# Shaping an antibody against a heavy-metal-associated domain

A lone cysteine, next to a histidine on a helix, marks this site on a heavy-metal-associated domain-containing protein from a Gemmatimonadaceae bacterium. The binder is an antibody Fv, with its heavy and light chains each numbered sequentially. Every structure and outcome here is a computed estimate, and nothing has been measured.

Target: MPRFVTVARIAGMRSVHCTRAVYTALASLEGVATVDVVIGQATIEHDGRATEPAIRGGVELAGYELLETSEERQRTLPLL

Starting design: VH: EVQLQQSGTVLARPGTSVKMSCKASGYTFTRRALHWVKQRPGQGLEWIGSIFPGLGLTNYKQKFKGKAKLTAVTSASTAYMEVNSLTNEDSAVYYCTRSSLPTQLDYWGQGTLVTVSA VL: DIQMTQTTSSLSASLGDRVTIGCRASQDIDDELNWYQQKPDGAVRLLIYYADELQSGVPSRFSGSGSGTHFSLTISNLEQEDIGTYFCHQHLELPWTFGSGTKLEIK

Predicted starting complex, target first:
Amino acid sequence: MPRFVTVARIAGMRSVHCTRAVYTALASLEGVATVDVVIGQATIEHDGRATEPAIRGGVELAGYELLETSEERQRTLPLL
Amino acid sequence: EVQLQQSGTVLARPGTSVKMSCKASGYTFTRRALHWVKQRPGQGLEWIGSIFPGLGLTNYKQKFKGKAKLTAVTSASTAYMEVNSLTNEDSAVYYCTRSSLPTQLDYWGQGTLVTVSA
Amino acid sequence: DIQMTQTTSSLSASLGDRVTIGCRASQDIDDELNWYQQKPDGAVRLLIYYADELQSGVPSRFSGSGSGTHFSLTISNLEQEDIGTYFCHQHLELPWTFGSGTKLEIK
């Protein structure tokens, strides 16, 4: 199902309450399957629609800043 | 330096709409969210909503959904807010503001005064 | 929604006084609270962020304290330029909410 994992580094997260706010913002993005948030970082499994601009928009609207992303395609091959 | 320059005072009649502007400079307009805040005379500050100009993404405080519309023209580094179906309750100063990291609203426009009267 | 309460709507003090303005959150917001000053002409300025961090360019006579649900802003050695209205603001979660403000006048 999800074909991508994106790791996002996020400025401004200082407490566990911040991780919940960031989680809510990212989990609502189109194409997101899972989100795991720790202070300073989110790991997002998605189908390709959670692009860097979409992630940045969600993070920014919640009041945080996206510093960088790195996206990797999962090695699971799709059915032919 | 970050600057937010807002459009001038508006005198409006009930039932009409007003569209106000916030021109940004000193940063990459499409990479940061911009926020709108309402202040009725003699009252406190109320968050209206925010826009991420890069994708035109918005969110709104529930009471302003359908009442306020946030847009942006990225080529002009200008955000807009339209408030429709004006009533006396919409008479207020409206601020645009941008946060510094993290969530510090330290760049504020000068405010746009809207007065709604018959 | 998180409600922010400033029970004192106005106060009057003399030059040189030490004044304290309170703010209470309806639920635990950790240190996710800012203080703003609004001058009589309407200009808004950030004073304190994260409850107790002084914004660059703000005089050291301003200080903030508190965490959780009870917060205060203190102005020591009050000066004429400190006239204005002071607002607290929670930025833990949307919708962001502000206190109703405390207007400070010099008598």
């Amino acid at each position: 199902m999800p074909r991508f994992v994106t790791v996002a580094r996020i400025a401004g997260m200082r407490s566990v309450h911040c991780t919940r706010a960031v989680y809510t913002a990212l989990a609502s993005l189109e194409g997101v399957a899972t989100v795991d948030v720790v202070i300073g970082q989110a790991t997002i499994e998605h189908d390709g629609r959670a692009t860097e601009p979409a992630i940045r928009g969600g993070v920014e609207l919640a009041g945080y800043e996206l510093l960088e992303t790195s996206e990797e395609r999962q090695r699971t091959l799709p059915l032919l | 330096e970050v600057q937010l320059q807002q459009s001038g005072t508006v005198l409006a009649r009930p039932g009409t709409s007003v569209k106000m502007s916030c021109k940004a400079s000193g940063y990459t307009f499409t990479r940061r969210a911009l926020h709108w805040v309402k202040q009725r005379p003699g009252q406190g500050l109320e968050w209206i909503g925010s826009i991420f100009p890069g994708l035109g993404l918005t969110n709104y405080k529930q009471k302003f959904k359908g009442k306020a519309k946030l847009t942006a023209v990225t080529s002009a580094s200008t955000a807009y807010m339209e408030v429709n179906s004006l009533t006396n309750e919409d008479s207020a100063v409206y601020y645009c503001t941008r946060s510094s990291l993290p969530t510090q609203l330290d760049y504020w426009g000068q405010g746009t005064l809207v007065t709604v009267s018959a | 929604d998180i409600q922010m309460t400033q029970t004192t709507s106005s106060l009057s003090a003399s030059l040189g006084d030490r004044v304290t303005i309170g703010c209470r959150a309806s639920q635990d917001i950790d240190d996710e609270l800012n203080w703003y000053q609004q001058k009589p002409d309407g200009a808004v300025r950030l004073l304190i962020y994260y409850a107790d961090e002084l914004q660059s360019g703000v005089p050291s006579r301003f200080s903030g304290s508190g965490s959780g649900t009870h917060f205060s802003l203190t102005i020591s050695n009050l000066e004429q330029e400190d006239i204005g209205t002071y607002f607290c603001h929670q930025h833990l979660e949307l919708p962001w909410t502000f206190g109703s403000g405390t207007k400070l006048e010099i008598k």

At the start, the heavy chain lies along the target helix from P53 to L61, while the light chain meets target R14, S15 and H17. Each round alters the incumbent, the best design so far.

## Round 1: heavy R32Q

If we make heavy R32Q, do we lose predicted affinity? Yes, it falls steeply. Heavy R32, in CDR-H1, packs against target E60 and forms a salt bridge with it. With glutamine, the complex cannot be placed reliably. A neutral amide probably cannot replace that charge pairing, and arginine stays.

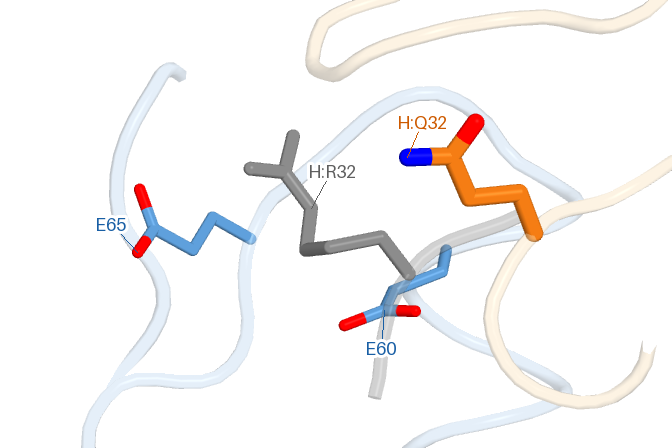
Heavy R32Q near target E60 and E65, with the old side chain gray, the new one orange and target residues blue. Dashes in these pictures mark polar contacts in a single prediction; the text counts only contacts that most of the models share.

## Round 2: heavy N59H/L101V

What verdict would you give heavy N59H/L101V for binding? Strongly unfavourable, by prediction. Heavy N59 in CDR-H2 only grazes target L61, and heavy L101 in CDR-H3 only grazes target E65. The variant has no dependable pose. Such faint contacts do not explain the loss, and neither substitution can be singled out.

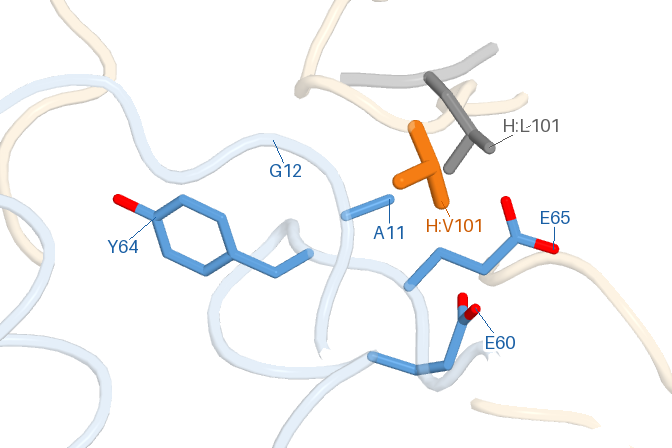
Heavy L101V, laid onto the earlier pose, with target A11, G12, E60, Y64 and E65.

## Round 3: heavy L101F

In which direction does heavy L101F push predicted binding? Upward. Where leucine hardly reaches target E65, phenylalanine packs against target A11, G12 and E65, its flat ring plausibly suiting the small residues there. Heavy Q104 gains a hydrogen bond to the target G63 backbone, and heavy A33 meets target L61 while losing its backbone hydrogen bond to target E60. This becomes the incumbent.

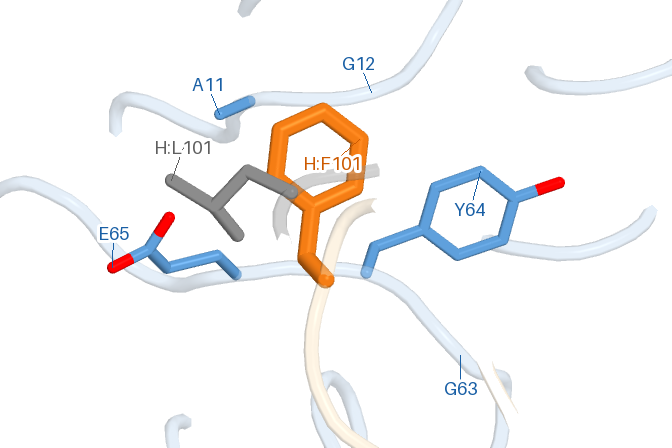
Heavy L101F with target A11, G12, G63, Y64 and E65.

## Round 4: heavy L55A

What does heavy L55A do to predicted affinity? It raises it greatly. In CDR-H2, leucine rests on target P53 and A54, whereas alanine touches only P53. Light L92 also loses a backbone hydrogen bond to target Y64. Lost contacts cannot explain a gain, but a short side chain may let the loop settle more comfortably against the helix. Alanine is carried forward.

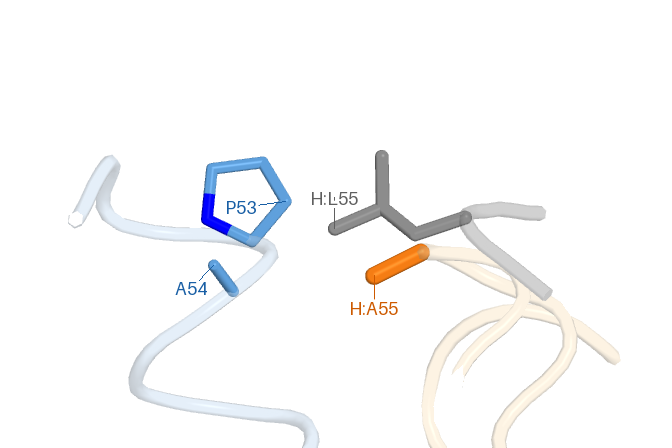
Heavy L55A with target P53 and A54.

## Round 5: heavy F101Q

What impact does heavy F101Q have on binding strength? It is predicted to decrease. The ring's packing on target A11, G12 and E65 shrinks to a brush with E65. Heavy Q104 lets go of target G63, although heavy A33 and T103 recover backbone hydrogen bonds. A flexible, polar side chain seems to cover this patch poorly, and phenylalanine stays.

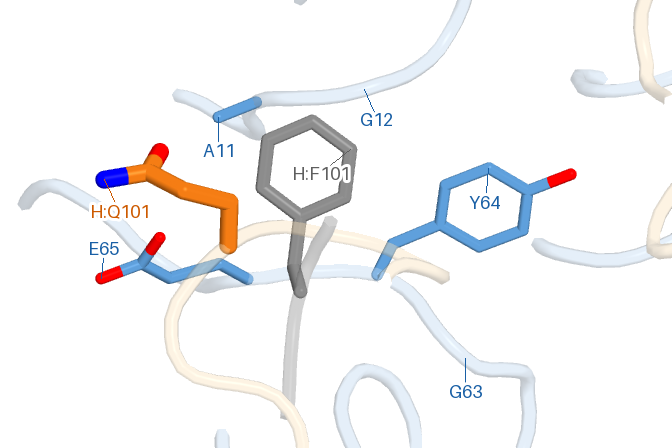
Heavy F101Q with target A11, G12, G63, Y64 and E65.

## Round 6: heavy A33Y

Does heavy A33Y leave predicted binding unchanged? No, it drops sharply. The CDR-H1 alanine sits against target E60 and L61, and tyrosine yields no trustworthy complex. There is probably too little room for a ring so close to the helix.

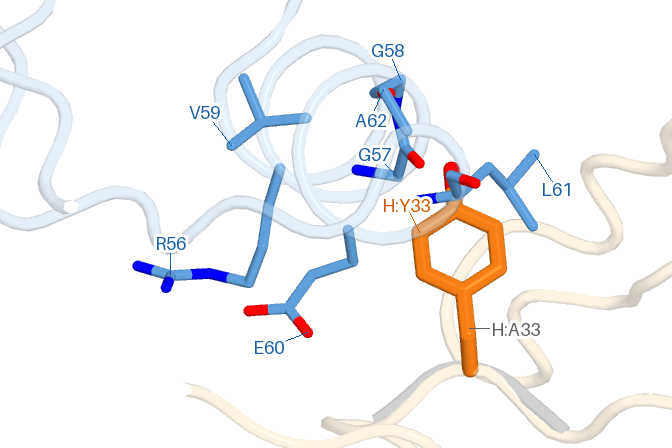
Heavy A33Y, laid onto the earlier pose, with target R56 through A62.

## Round 7: heavy S50G and light L94V

If we make heavy S50G and light L94V, do we lose affinity? No, we are predicted to gain it. Both positions, in CDR-H2 and CDR-L3, skim target L61 before and after. The new packing comes from neighbours: heavy L57 and N59 on target L61, and light L92 on target C18. Smaller residues may allow a closer approach, though the credit cannot be divided. Both enter the incumbent.

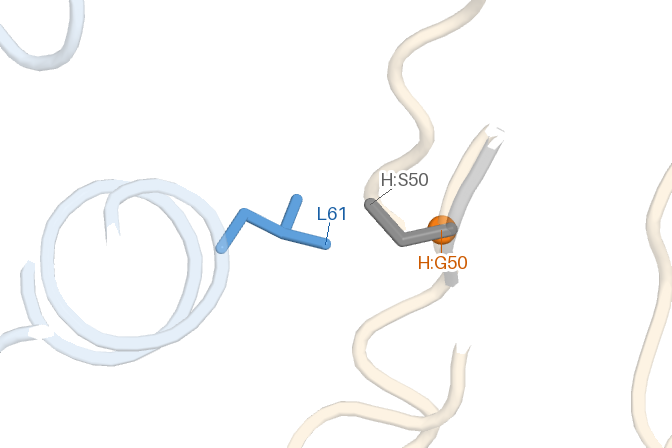
Heavy S50G with target L61.

## Round 8: heavy R31G

How would you judge heavy R31G for binding? Neutral, as the prediction is flat. Glycine removes a CDR-H1 positive charge near target R56 and only grazes target E60, while light D28 gains packing on target H17. The apparent repulsion seems to cost little, and the incumbent stands.

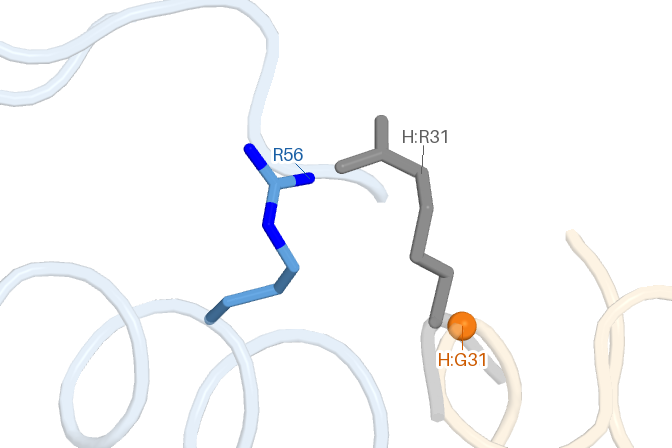
Heavy R31G with target R56.

## Round 9: light D28T

Which way does light D28T move predicted binding? Nowhere to speak of. The CDR-L1 aspartate scarcely meets target H17, while threonine packs against it. This extra contact at the edge apparently adds little, and it is not adopted.

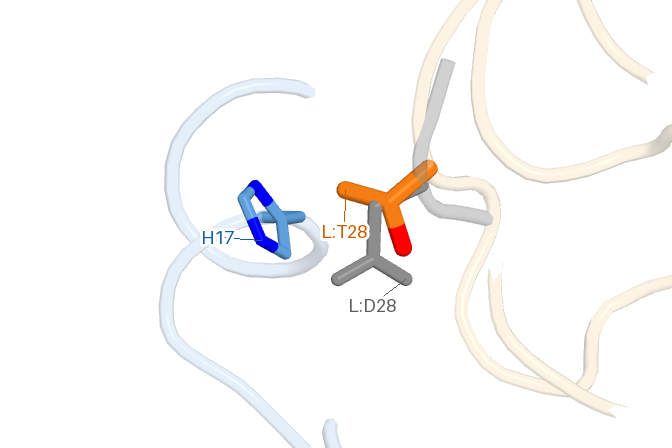
Light D28T with target H17.

## Round 10: heavy G54T

What does heavy G54T do to affinity? It is predicted to lower it. Both residues merely brush target P53, but with threonine, neighbouring heavy A55 loses its packing on that proline. Glycine may permit a CDR-H2 turn that a branched residue disturbs, and it is retained.

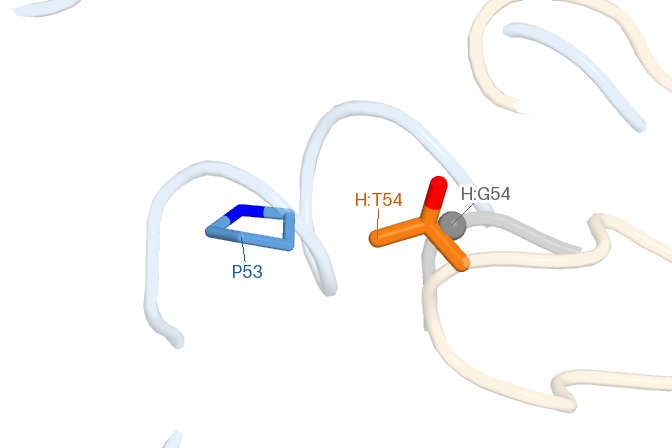
Heavy G54T with target P53.

## Round 11: heavy A55E

How does heavy A55E affect binding strength? The computed strength decreases. Alanine touches only target P53, while glutamate also reaches target A54, as leucine does. Extra length again seems unwelcome, and these nonpolar side chains offer the charge no partner. Alanine stays.

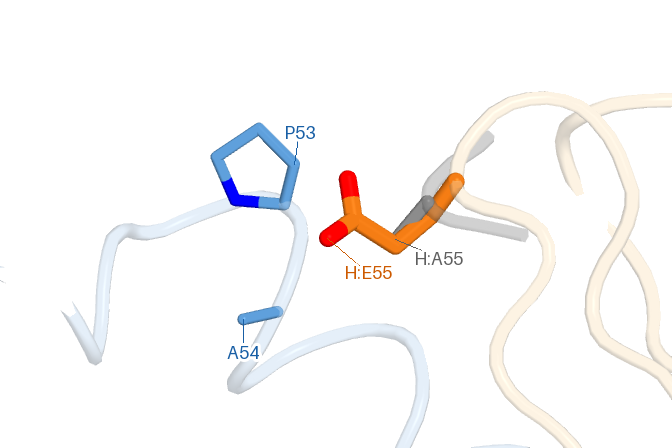
Heavy A55E with target P53 and A54.

## Round 12: light D31E

Does light D31E leave predicted binding unchanged? Yes, essentially. The CDR-L1 aspartate forms a salt bridge with target R14, which the longer glutamate hardly touches. The bridge may contribute little, or a nearby negative charge may suffice. The incumbent keeps aspartate.

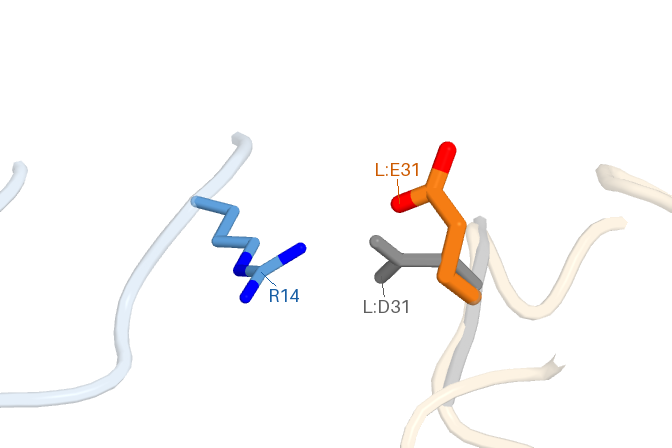
Light D31E with target R14.

## Round 13: heavy R32H/F101P

If we make heavy R32H/F101P, is affinity lost? Yes, it is predicted to fall. Heavy R32 bridges target E60 and E65, whereas the shorter, mostly neutral histidine holds no lasting contact. Proline keeps packing on target E65 but trades A11 and G12 for Y64. The missing salt bridges fit round 1, though either substitution could contribute.

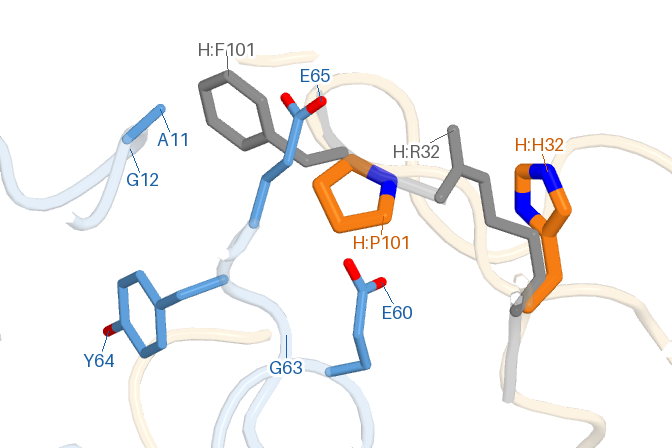
Heavy R32H/F101P with target A11, G12, E60, G63, Y64 and E65.

## Round 14: heavy A55L/F101P

What verdict would you give heavy A55L/F101P? Very unfavourable, with predicted binding far lower. Leucine adds target A54 to alanine's contact with P53, and proline again leaves target A11 and G12 to rest on Y64 and E65. Round 4 makes leucine a likely cause, but proline's share is unknown.

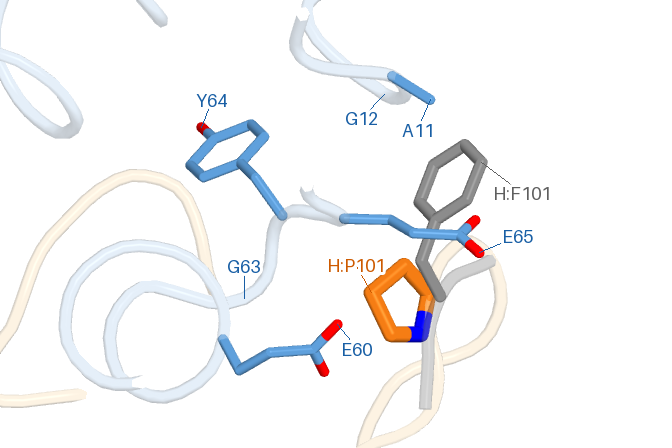
Heavy F101P with target A11, G12, E60, G63, Y64 and E65.

## Round 15: heavy A33I

In which direction does heavy A33I push predicted binding? Far downward. Alanine's fit against target E60 and L61 gives way to an uncertain pose. With both isoleucine and tyrosine faring badly, bulk is the likely problem.

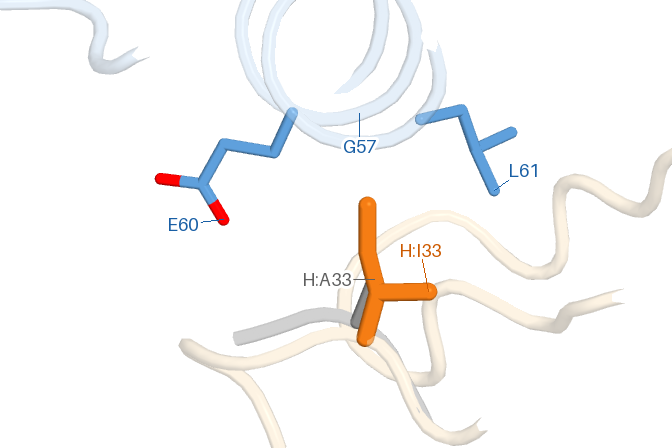
Heavy A33I with target G57, E60 and L61.

## Round 16: heavy F52Y/A55L

What does heavy F52Y/A55L do to predicted affinity? It lowers it greatly. Either CDR-H2 ring lies across target R56, G57, E60 and L61, while leucine again extends from target P53 to A54. Leucine alone could account for the drop, so the effect of tyrosine's hydroxyl remains open.

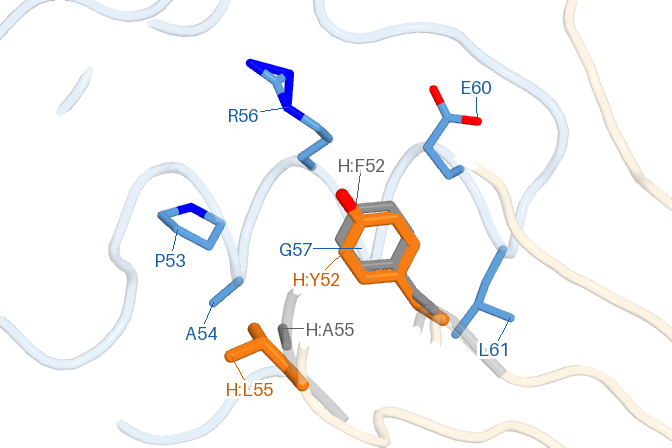
Heavy F52Y/A55L with target P53, A54, R56, G57, E60 and L61.

## Round 17: light E32D

What impact does light E32D have on binding strength? Little or none is predicted. The CDR-L1 glutamate skims target G12, C18 and Y64, and aspartate skims only the last two. Light L92 regains its backbone hydrogen bond to target Y64. Either acid seems to fit this loose spot, and the incumbent remains.

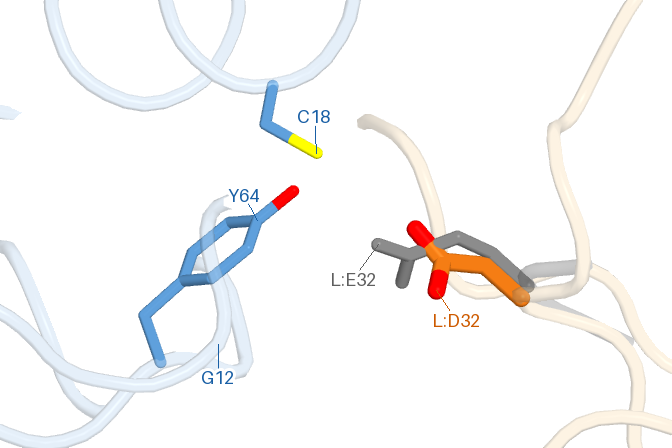
Light E32D with target G12, C18 and Y64.

## Round 18: heavy F101V and light D30G

Do heavy F101V and light D30G leave predicted binding unchanged? Yes, roughly. Valine packs on target Y64 and E65, giving up A11 and G12. Glycine loses the aspartate's hydrogen bond to target S15 and its packing on H17. Meanwhile heavy H35 meets target L61, and light L92 hydrogen-bonds through backbone to target Y64, perhaps compensating. Valine's tolerance here casts suspicion on heavy N59H in round 2, although the backgrounds differ. Neither substitution is kept.

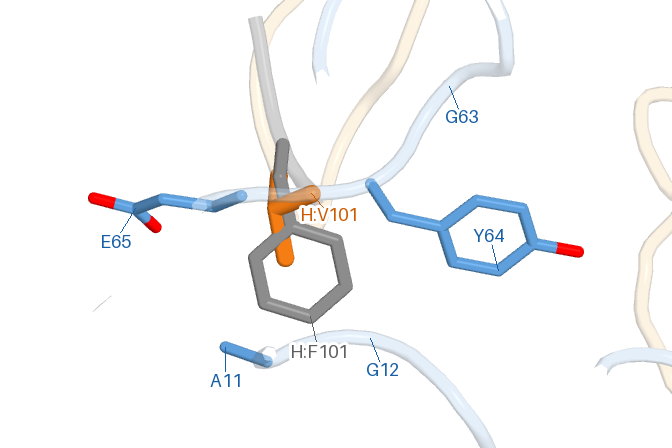
Heavy F101V with target A11, G12, G63, Y64 and E65.

## What this target wants

The best design comes from round 7 and carries heavy S50G/L55A/L101F and light L94V. It has a confidently modelled interface and is predicted to bind far better than the start.

Final design: VH: EVQLQQSGTVLARPGTSVKMSCKASGYTFTRRALHWVKQRPGQGLEWIGGIFPGAGLTNYKQKFKGKAKLTAVTSASTAYMEVNSLTNEDSAVYYCTRSSFPTQLDYWGQGTLVTVSA VL: DIQMTQTTSSLSASLGDRVTIGCRASQDIDDELNWYQQKPDGAVRLLIYYADELQSGVPSRFSGSGSGTHFSLTISNLEQEDIGTYFCHQHLEVPWTFGSGTKLEIK

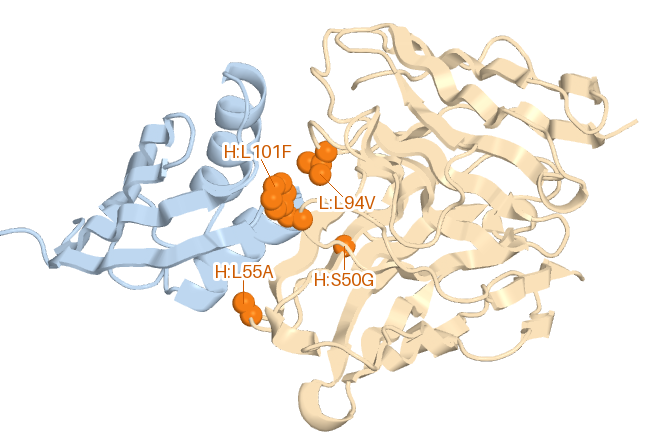
The final complex, with the target pale blue, the binder pale orange and side chains that differ from the start as orange spheres.

The predictions favor arginine at heavy 32, pairing with target E60 and E65, and a close fit along the target helix. That fit uses alanine at heavy 33 and 55 and glycine at heavy 54, with heavy F52 across the helix and heavy L57 and N59 on target L61. Smaller residues at heavy 50 and light 94 help as a pair.

At heavy 101, the models prefer phenylalanine over leucine or glutamine for covering target A11, G12 and E65, though valine is tolerated alongside light D30G. The light chain meets target R14 through C18, and its CDR-L1 acids appear forgiving, as does heavy 31. The changes to avoid, by prediction, are removing the charge at heavy 32 and adding bulk at heavy 33, 54 or 55.